Client: Which surface of the target does this minibinder cover?

Consultant: A mostly helical patch, with nonpolar side chains among polar and charged ones, on protein-L-isoaspartate(D-aspartate) O-methyltransferase from Puccinia striiformis f. sp. tritici. All structures and binding outcomes here are computed, not measured.

Client: The target sequence is: MPTKTDLSRSIGFGATISAPHMHANALENLLPFLKPGARVLDVGSGSGYMVACFHHLVKGPAPGSSPPAIGFVLGIEHIPELARQSIDNLKKDGLGPSLENSEINVFNEDGRDPDPRHGGAWDVIHVGAAAPTIPDALLYQLNTPGRMFIPVGEDDQAIYQIDKHEDGSITQHKLYGVRYVPLTSQETQLNSIDL

The 88-residue starting binder is: MSKFLKELKDYPDLSEKEKFKLFIRFLDDLFSGGGDDDEFDEELDEFLDDFKDFLKDNGYDYWAERLAAVFRVMYKLAKEEYDAENDN

Co-folded model of the target and the binder:
């Protein structure tokens, strides 16, 4: 079970980092890739909030293509009850039609090695739970160009931005720490790593 | 028009970090300001209408509806976390 979520936080001035804050950071970072027609993978999709956000950003046809690529969001959750709960949450938000037409799917499986039958070629991979290292299968399935947003580490966790460029080269940027950053501390400096 | 829409209009060159801080402050103000659920929902709808108009006025017509929908999802998340902390 890879996921630890930091859900026991408060919201407010001077408070701990909250789930809305973490969601906002991910959306802001990934926004250049979240265009109509994009394919998005959400690993450790939890209660489905990020799946819903991604869907709203990528739904509909890619402009200027024939036939147009249609936006697709796949949530993968290792815990079966949470996967079912996320589907219920999506329906409560009025996204039942999107589930029925397969613009959104949520599957209970191991998100570190997504089933290739989902099609791969993800423009965006968002990982909602810390992984000890960056999974090779996710890097392989990332599109060119594509971006992955992933918390990495065990004791010292940080968010990494992974860019796969059109030529297949990969760059890594360490953005900020997530476990050891107090509410009153400044964000960690970004780091670049060529691969 | 809310204070946060005014700041977005008055300071279009804000960095991504500064825009993020405004978003978080807006969420905090919504929850700190209180009001009943009906009044709160009316304030959100009015804010989202102004937010969409701001985006359209600045050339983001296509994104206006999409970003407003994302904002509503994030608002639900923030409200559910707030309610869970204050109902127990």
């Amino acid at each position: 079970m890879p996921t630890k979520t930091d859900l026991s936080r408060s919201i407010g001035f001077g408070a701990t980092i909250s789930a809305p804050h973490m969601h906002a950071n991910a959306l802001e970072n990934l926004l250049p890739f979240l265009k109509p027609g994009a394919r998005v993978l959400d690993v450790g999709s939890g209660s489905g909030y990020m799946v819903a956000c991604f869907h709203h950003l990528v739904k509909g046809p890619a402009p200027g293509s024939s036939p147009p690529a249609i936006g697709f969001v796949l949530g993968i959750e290792h815990i079966p009850e949470l996967a079912r709960q996320s589907i219920d949450n999506l329906k409560k938000d009025g996204l039942g039609p999107s589930l029925e037409n397969s613009e959104i799917n949520v599957f209970n499986e191991d998100g570190r090695d997504p089933d290739p039958r989902h099609g791969g070629a993800w423009d965006v991979i968002h990982v909602g739970a810390a992984a000890p290292t960056i999974p090779d299968a996710l890097l392989y399935q990332l599109n060119t160009p594509g971006r992955m947003f992933i918390p990495v580490g065990e004791d010292d966790q940080a968010i990494y931005q992974i860019d796969k460029h059109e030529d297949g080269s990969i760059t890594q940027h360490k953005l900020y720490g997530v476990r050891y950053v107090p509410l009153t501390s400044q964000e960690t400096q970004l780091n670049s790593i060529d691969l | 028009m809310s204070k946060f829409l005014k700041e977005l209009k008055d300071y279009p060159d804000l960095s991504e970090k500064e825009k993020f801080k405004l978003f978080i402050r807006f969420l905090d103000d919504l929850f700190s300001g209180g009001g009943d659920d009906d009044e709160f929902d009316e304030e959100l709808d009015e804010f989202l209408d102004d937010f969409k108009d701001f985006l359209k006025d600045n050339g983001y017509d296509y994104w206006a509806e999409r970003l407003a929908a994302v904002f509503r999802v994030m608002y639900k998340l923030a409200k559910e976390e707030y309610d869970a902390e204050n109902d127990n």

How do they meet?

Consultant: Through binder helix 4. Its Val70, Val73, Met74 and Leu77 cover a patch including target Pro20, His23, Tyr49, Cys53 and Leu57, while its Lys76 forms a salt bridge with target Asp93.

Client: What does Tyr62Ile+Met74Gln do to the binder?

Consultant: Predicted binding is weaker. Binder Tyr62 originally rests on target Pro36, and Met74 on target Pro20, His23, Ala24 and Cys53. The variant has no reliable pose. Burying a polar amide may be costly, but either change could be responsible.

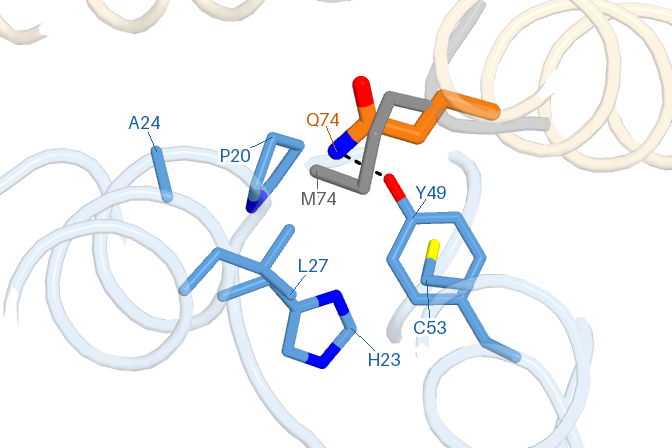
Met74Gln near target Pro20, His23, Ala24 and Cys53, with the old side chain gray, the new one orange and target residues blue. Here and below, any dashes link polar atoms that lie close in one sampled model; the text counts only contacts that most of the models share.

Client: And Phe31Gly, in helix 2?

Consultant: Predicted binding is about the same. The pose moves, but neither residue keeps steady contact with the target. The start remains the working design.

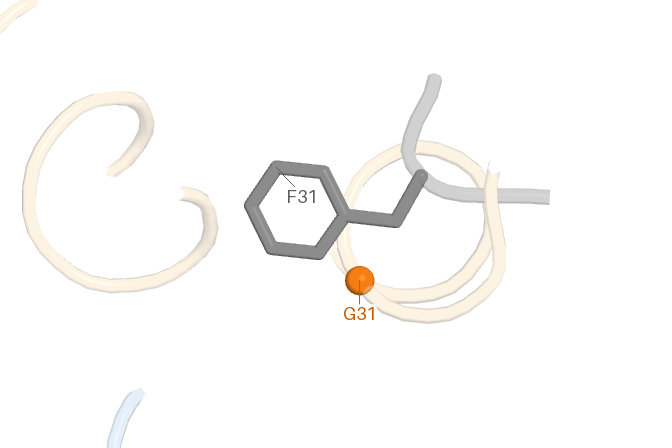
Phe31Gly, with the old binder overlaid on the new pose and no target residue close enough to draw.

Client: What about Met74Thr+Glu85Thr?

Consultant: This design is predicted to bind more weakly, and its placement is uncertain. Short, branched threonine may fill methionine's space poorly. Binder Glu85 has no stable target contact, though its replacement could also matter.

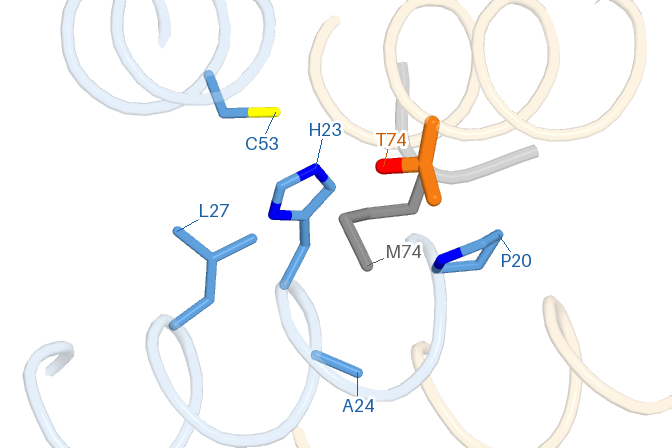
Met74Thr beside target Pro20, His23, Ala24 and Cys53.

Client: How does Phe31Thr+Glu81Met fare?

Consultant: Predicted binding is essentially unchanged, so neither is kept. In a shifted pose, binder Thr31 reaches target Pro20, and Met81 adds target Ile17 and Ser18 to glutamate's contacts with Ala19 and Pro20. The extra contact brings no evident benefit.

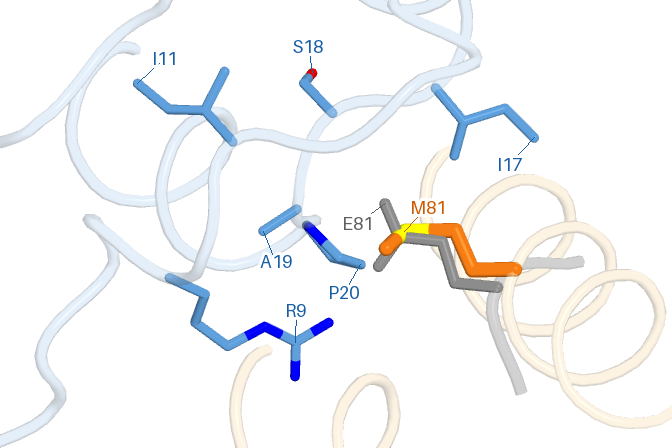
Glu81Met near target Ile17, Ser18, Ala19 and Pro20.

Client: Phe20Tyr+Leu77Asp?

Consultant: Predicted binding weakens, with no dependable pose. Beforehand, binder Phe20 only grazes target Ala24 and Glu28, whereas Leu77 nestles among target Ala19, Pro20, His23 and Tyr49. A charge in that pocket is the likelier cause, though the changes are not separated.

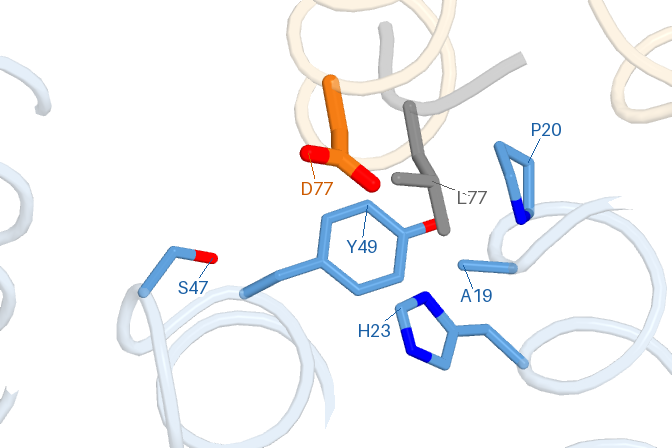
Leu77Asp among target Ala19, Pro20, His23 and Tyr49.

Client: What happens with Arg66Tyr+Glu85Pro?

Consultant: Predicted binding is far weaker. Binder Arg66 hydrogen-bonds to the backbone of target His56 and Lys59, while the variant cannot be placed reliably. Tyrosine may lose those bonds, and proline may disrupt the end of helix 4.

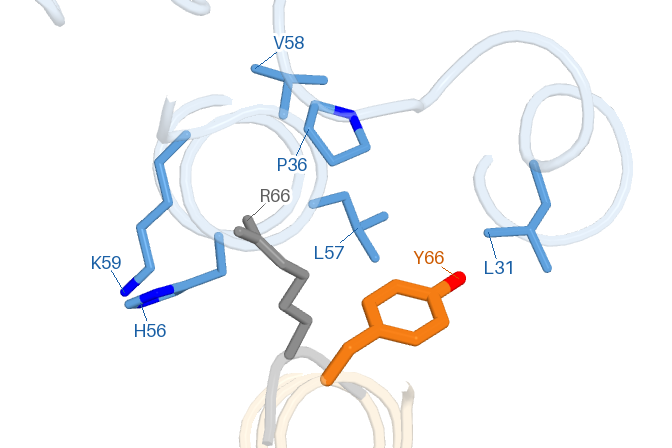
Arg66Tyr overlaid on the earlier pose, near target Pro36, His56, Leu57 and Lys59.

Client: And Ala69Gly?

Consultant: Predicted binding is stronger, making this the working design. Alanine in helix 4 rests against target His56, which glycine only brushes. Binder Arg66 gains contact with target Leu57 but loses its bond to His56. Removing the methyl may let the helix settle differently, though the contacts do not clearly explain the gain.

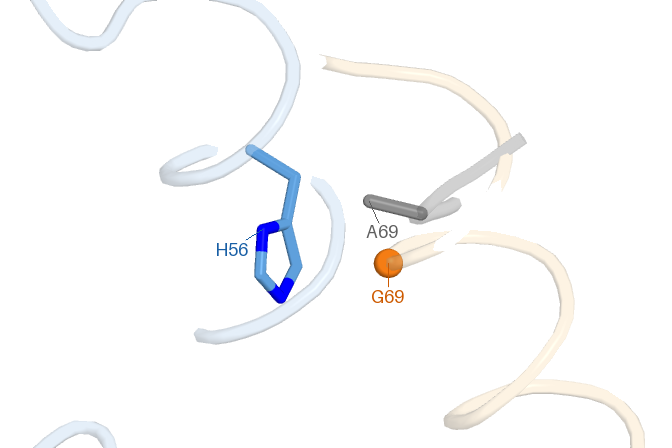
Ala69Gly beside target His56.

Client: What does Phe20Ile+Asp38Glu do?

Consultant: It strengthens predicted binding, and both changes carry forward. Binder Phe20 now lies against target Leu27, Glu28 and Leu31; isoleucine touches only Leu31, while binder Ile24 gains target Ala24 and Leu27. The smaller side chain may help seat helix 2. Binder loop position 38 has no steady contact either way, but could contribute.

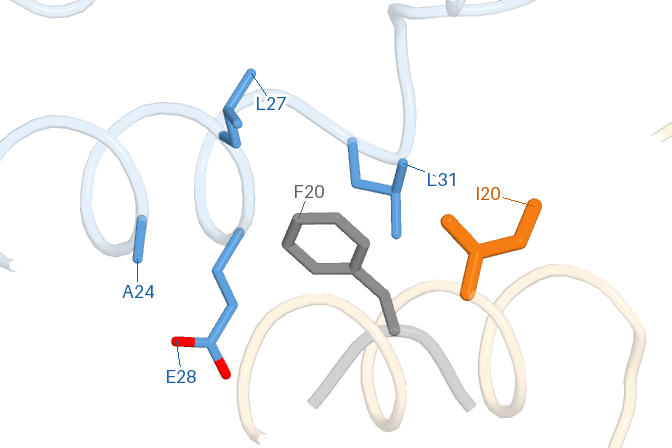
Phe20Ile near target Ala24, Leu27, Glu28 and Leu31.

Client: Lys21Asp?

Consultant: Much weaker predicted binding. This helix 2 lysine lies against target Glu28. Aspartate puts a negative charge beside that carboxylate, which suggests repulsion.

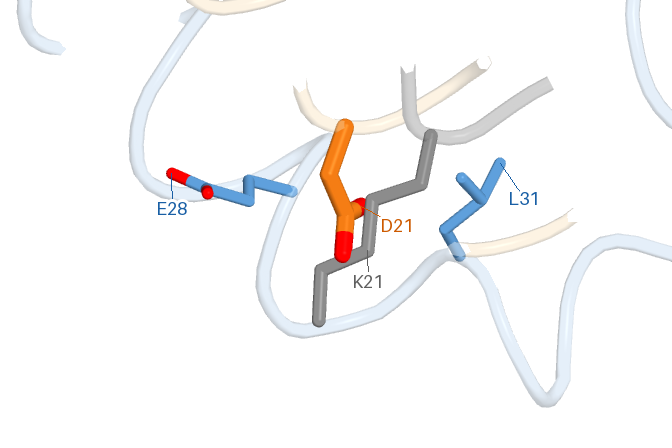
Lys21Asp beside target Glu28 and Leu31.

Client: How about Ser15Thr+Tyr60Met?

Consultant: Binding is predicted to be stronger, so both join the working design. Neither position, in a loop and helix 4 respectively, touches the target steadily before or after. The pose adjusts and binder Trp63 gains target Pro36 and Leu57, so the effect may be indirect.

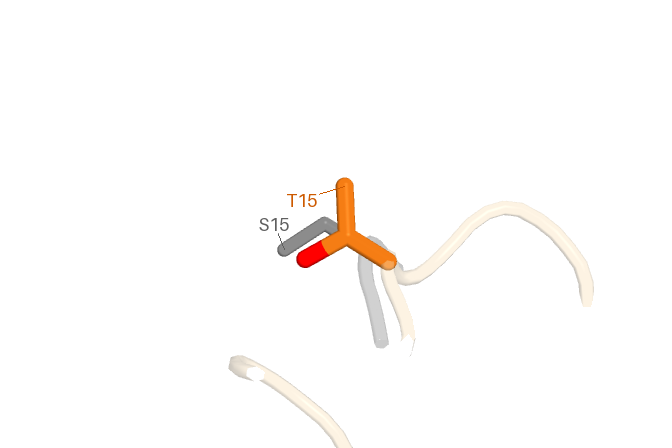
Ser15Thr, with no target residue near enough to draw.

Client: Lys21Asp+Leu77Glu?

Consultant: Predicted binding becomes far weaker. Binder Lys21's salt bridge with target Glu28 gives way to neighboring negative charges. Binder Glu77 keeps leucine's contacts and hydrogen-bonds to target His23, but burying its charge may cost more than that bond returns.

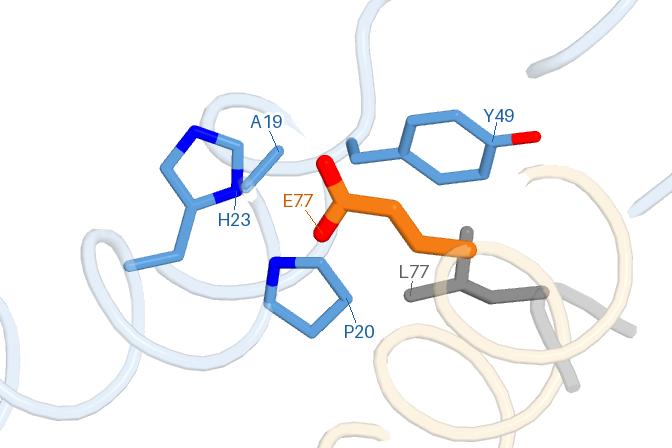
Leu77Glu among target Ala19, Pro20, His23 and Tyr49.

Client: What about Ile24Met?

Consultant: The prediction is much weaker binding. From helix 2, isoleucine contacts target Ala24, Leu27, Glu28 and Leu31; methionine, in a shifted pose, merely skims Ala24. Both are hydrophobic, so the compact, branched shape seems to matter.

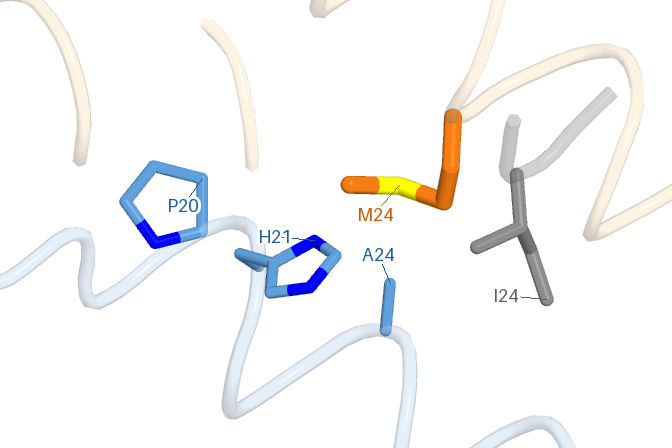
Ile24Met, with the old binder overlaid on the new pose, near target Pro20, His21 and Ala24.

Client: And Met74Leu+Glu80Asp?

Consultant: Predicted binding weakens sharply. Binder Leu74 keeps target His23 and Cys53 but loses Pro20 and Ala24. Binder Asp80 keeps the hydrogen bond to target Tyr49 without glutamate's packing. Shorter reach at either position could explain it.

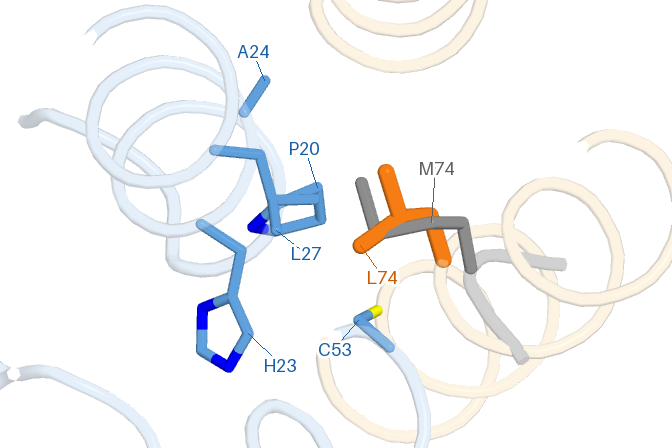
Met74Leu near target Pro20, His23, Ala24 and Cys53.

Client: Met74Leu+Leu77Glu?

Consultant: This pair also gives far weaker predicted binding. Binder Leu74 loses target Pro20 and His23, while Glu77 trades packing against His23 for a hydrogen bond. Poorer fit and buried charge are both plausible causes.

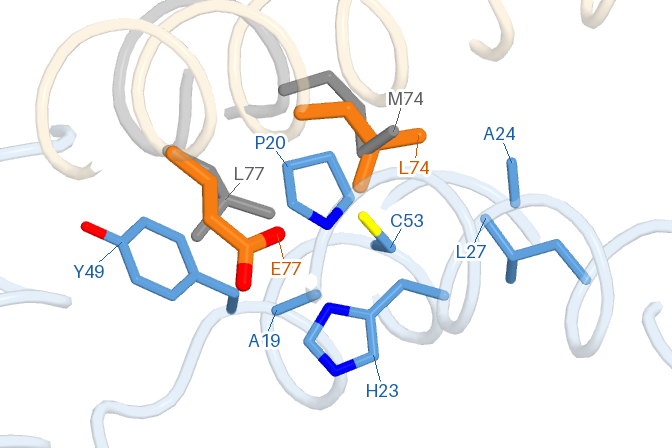
Met74Leu+Leu77Glu amid target Ala19, Pro20, His23, Ala24, Tyr49 and Cys53.

Client: What comes of Glu16Met+Lys21Asp?

Consultant: Predicted binding holds roughly level, and the working design stays. Unlike glutamate, binder Met16 engages the target, touching Leu31 and bonding through its own backbone to Glu28. Binder Asp21 hydrogen-bonds to target His21 instead of facing Glu28. This rearrangement of helix 2 may avoid the repulsion, while sacrificing some packing by binder Ile20 and Ile24.

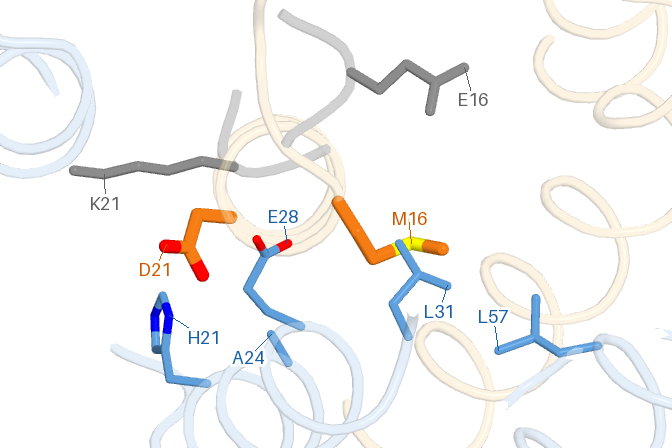
Glu16Met+Lys21Asp, with the old binder overlaid on the new pose, near target His21, Glu28 and Leu31.

Client: And Arg25Gln+Ala78Val?

Consultant: Weaker binding is predicted. Binder Arg25 forms a salt bridge with target Glu28 and a hydrogen bond to target Asn25. Glutamine still contacts Glu28, with a hydrogen bond, but loses the charge pairing and Asn25. Binder Val78 meets target Pro20 more fully than alanine does, yet might crowd it. Either change could be responsible.

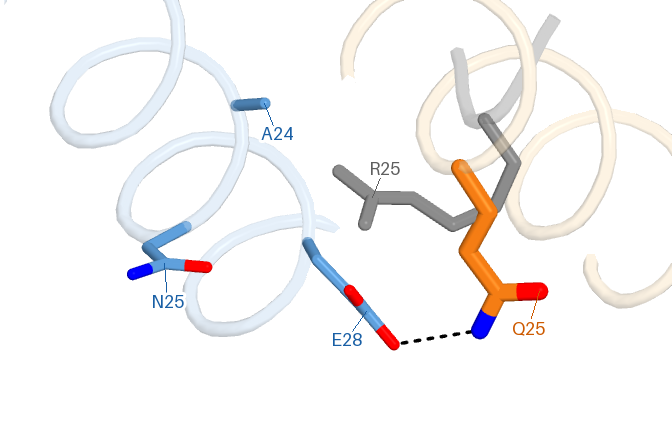
Arg25Gln beside target Ala24, Asn25 and Glu28.

Client: Which design is best overall?

Consultant: The one carrying Ser15Thr+Phe20Ile+Asp38Glu+Tyr60Met+Ala69Gly, with far stronger predicted binding than the start and a confidently modelled interface. Its sequence is: MSKFLKELKDYPDLTEKEKIKLFIRFLDDLFSGGGDDEEFDEELDEFLDDFKDFLKDNGMDYWAERLAGVFRVMYKLAKEEYDAENDN

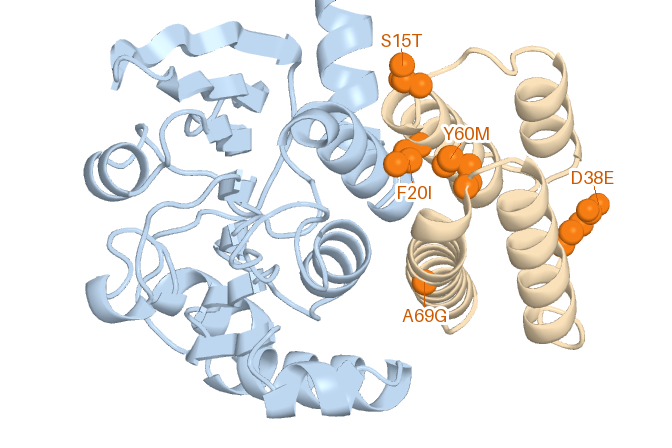
The whole final complex, with the target pale blue, the binder pale orange and side chains that differ from the start as orange spheres.

Client: So what does this target want from a binder?

Consultant: The predictions favor two helices sharing the interface. On binder helix 4, they favor long, nonpolar Met74 and Leu77 against target Pro20 and His23, beside binder Val70 and Val73, with tiny glycine at 69. Around that core, binder Tyr62 and Trp63 cover target Pro36, while binder Arg66, Lys76 and Glu80 make polar contacts with the target's Lys59 backbone, Asp93 and Tyr49, respectively.

On binder helix 2, they favor isoleucines at 20 and 24 against target Leu31, and positive Lys21 and Arg25 around target Glu28.

The clearest things to avoid in the binder are methionine at 24 and an acid at 21 while it faces target Glu28. Acids at 77, shorter or polar residues at 74, and replacing Arg25 or Arg66 also look unfavorable, though that evidence comes only from paired changes.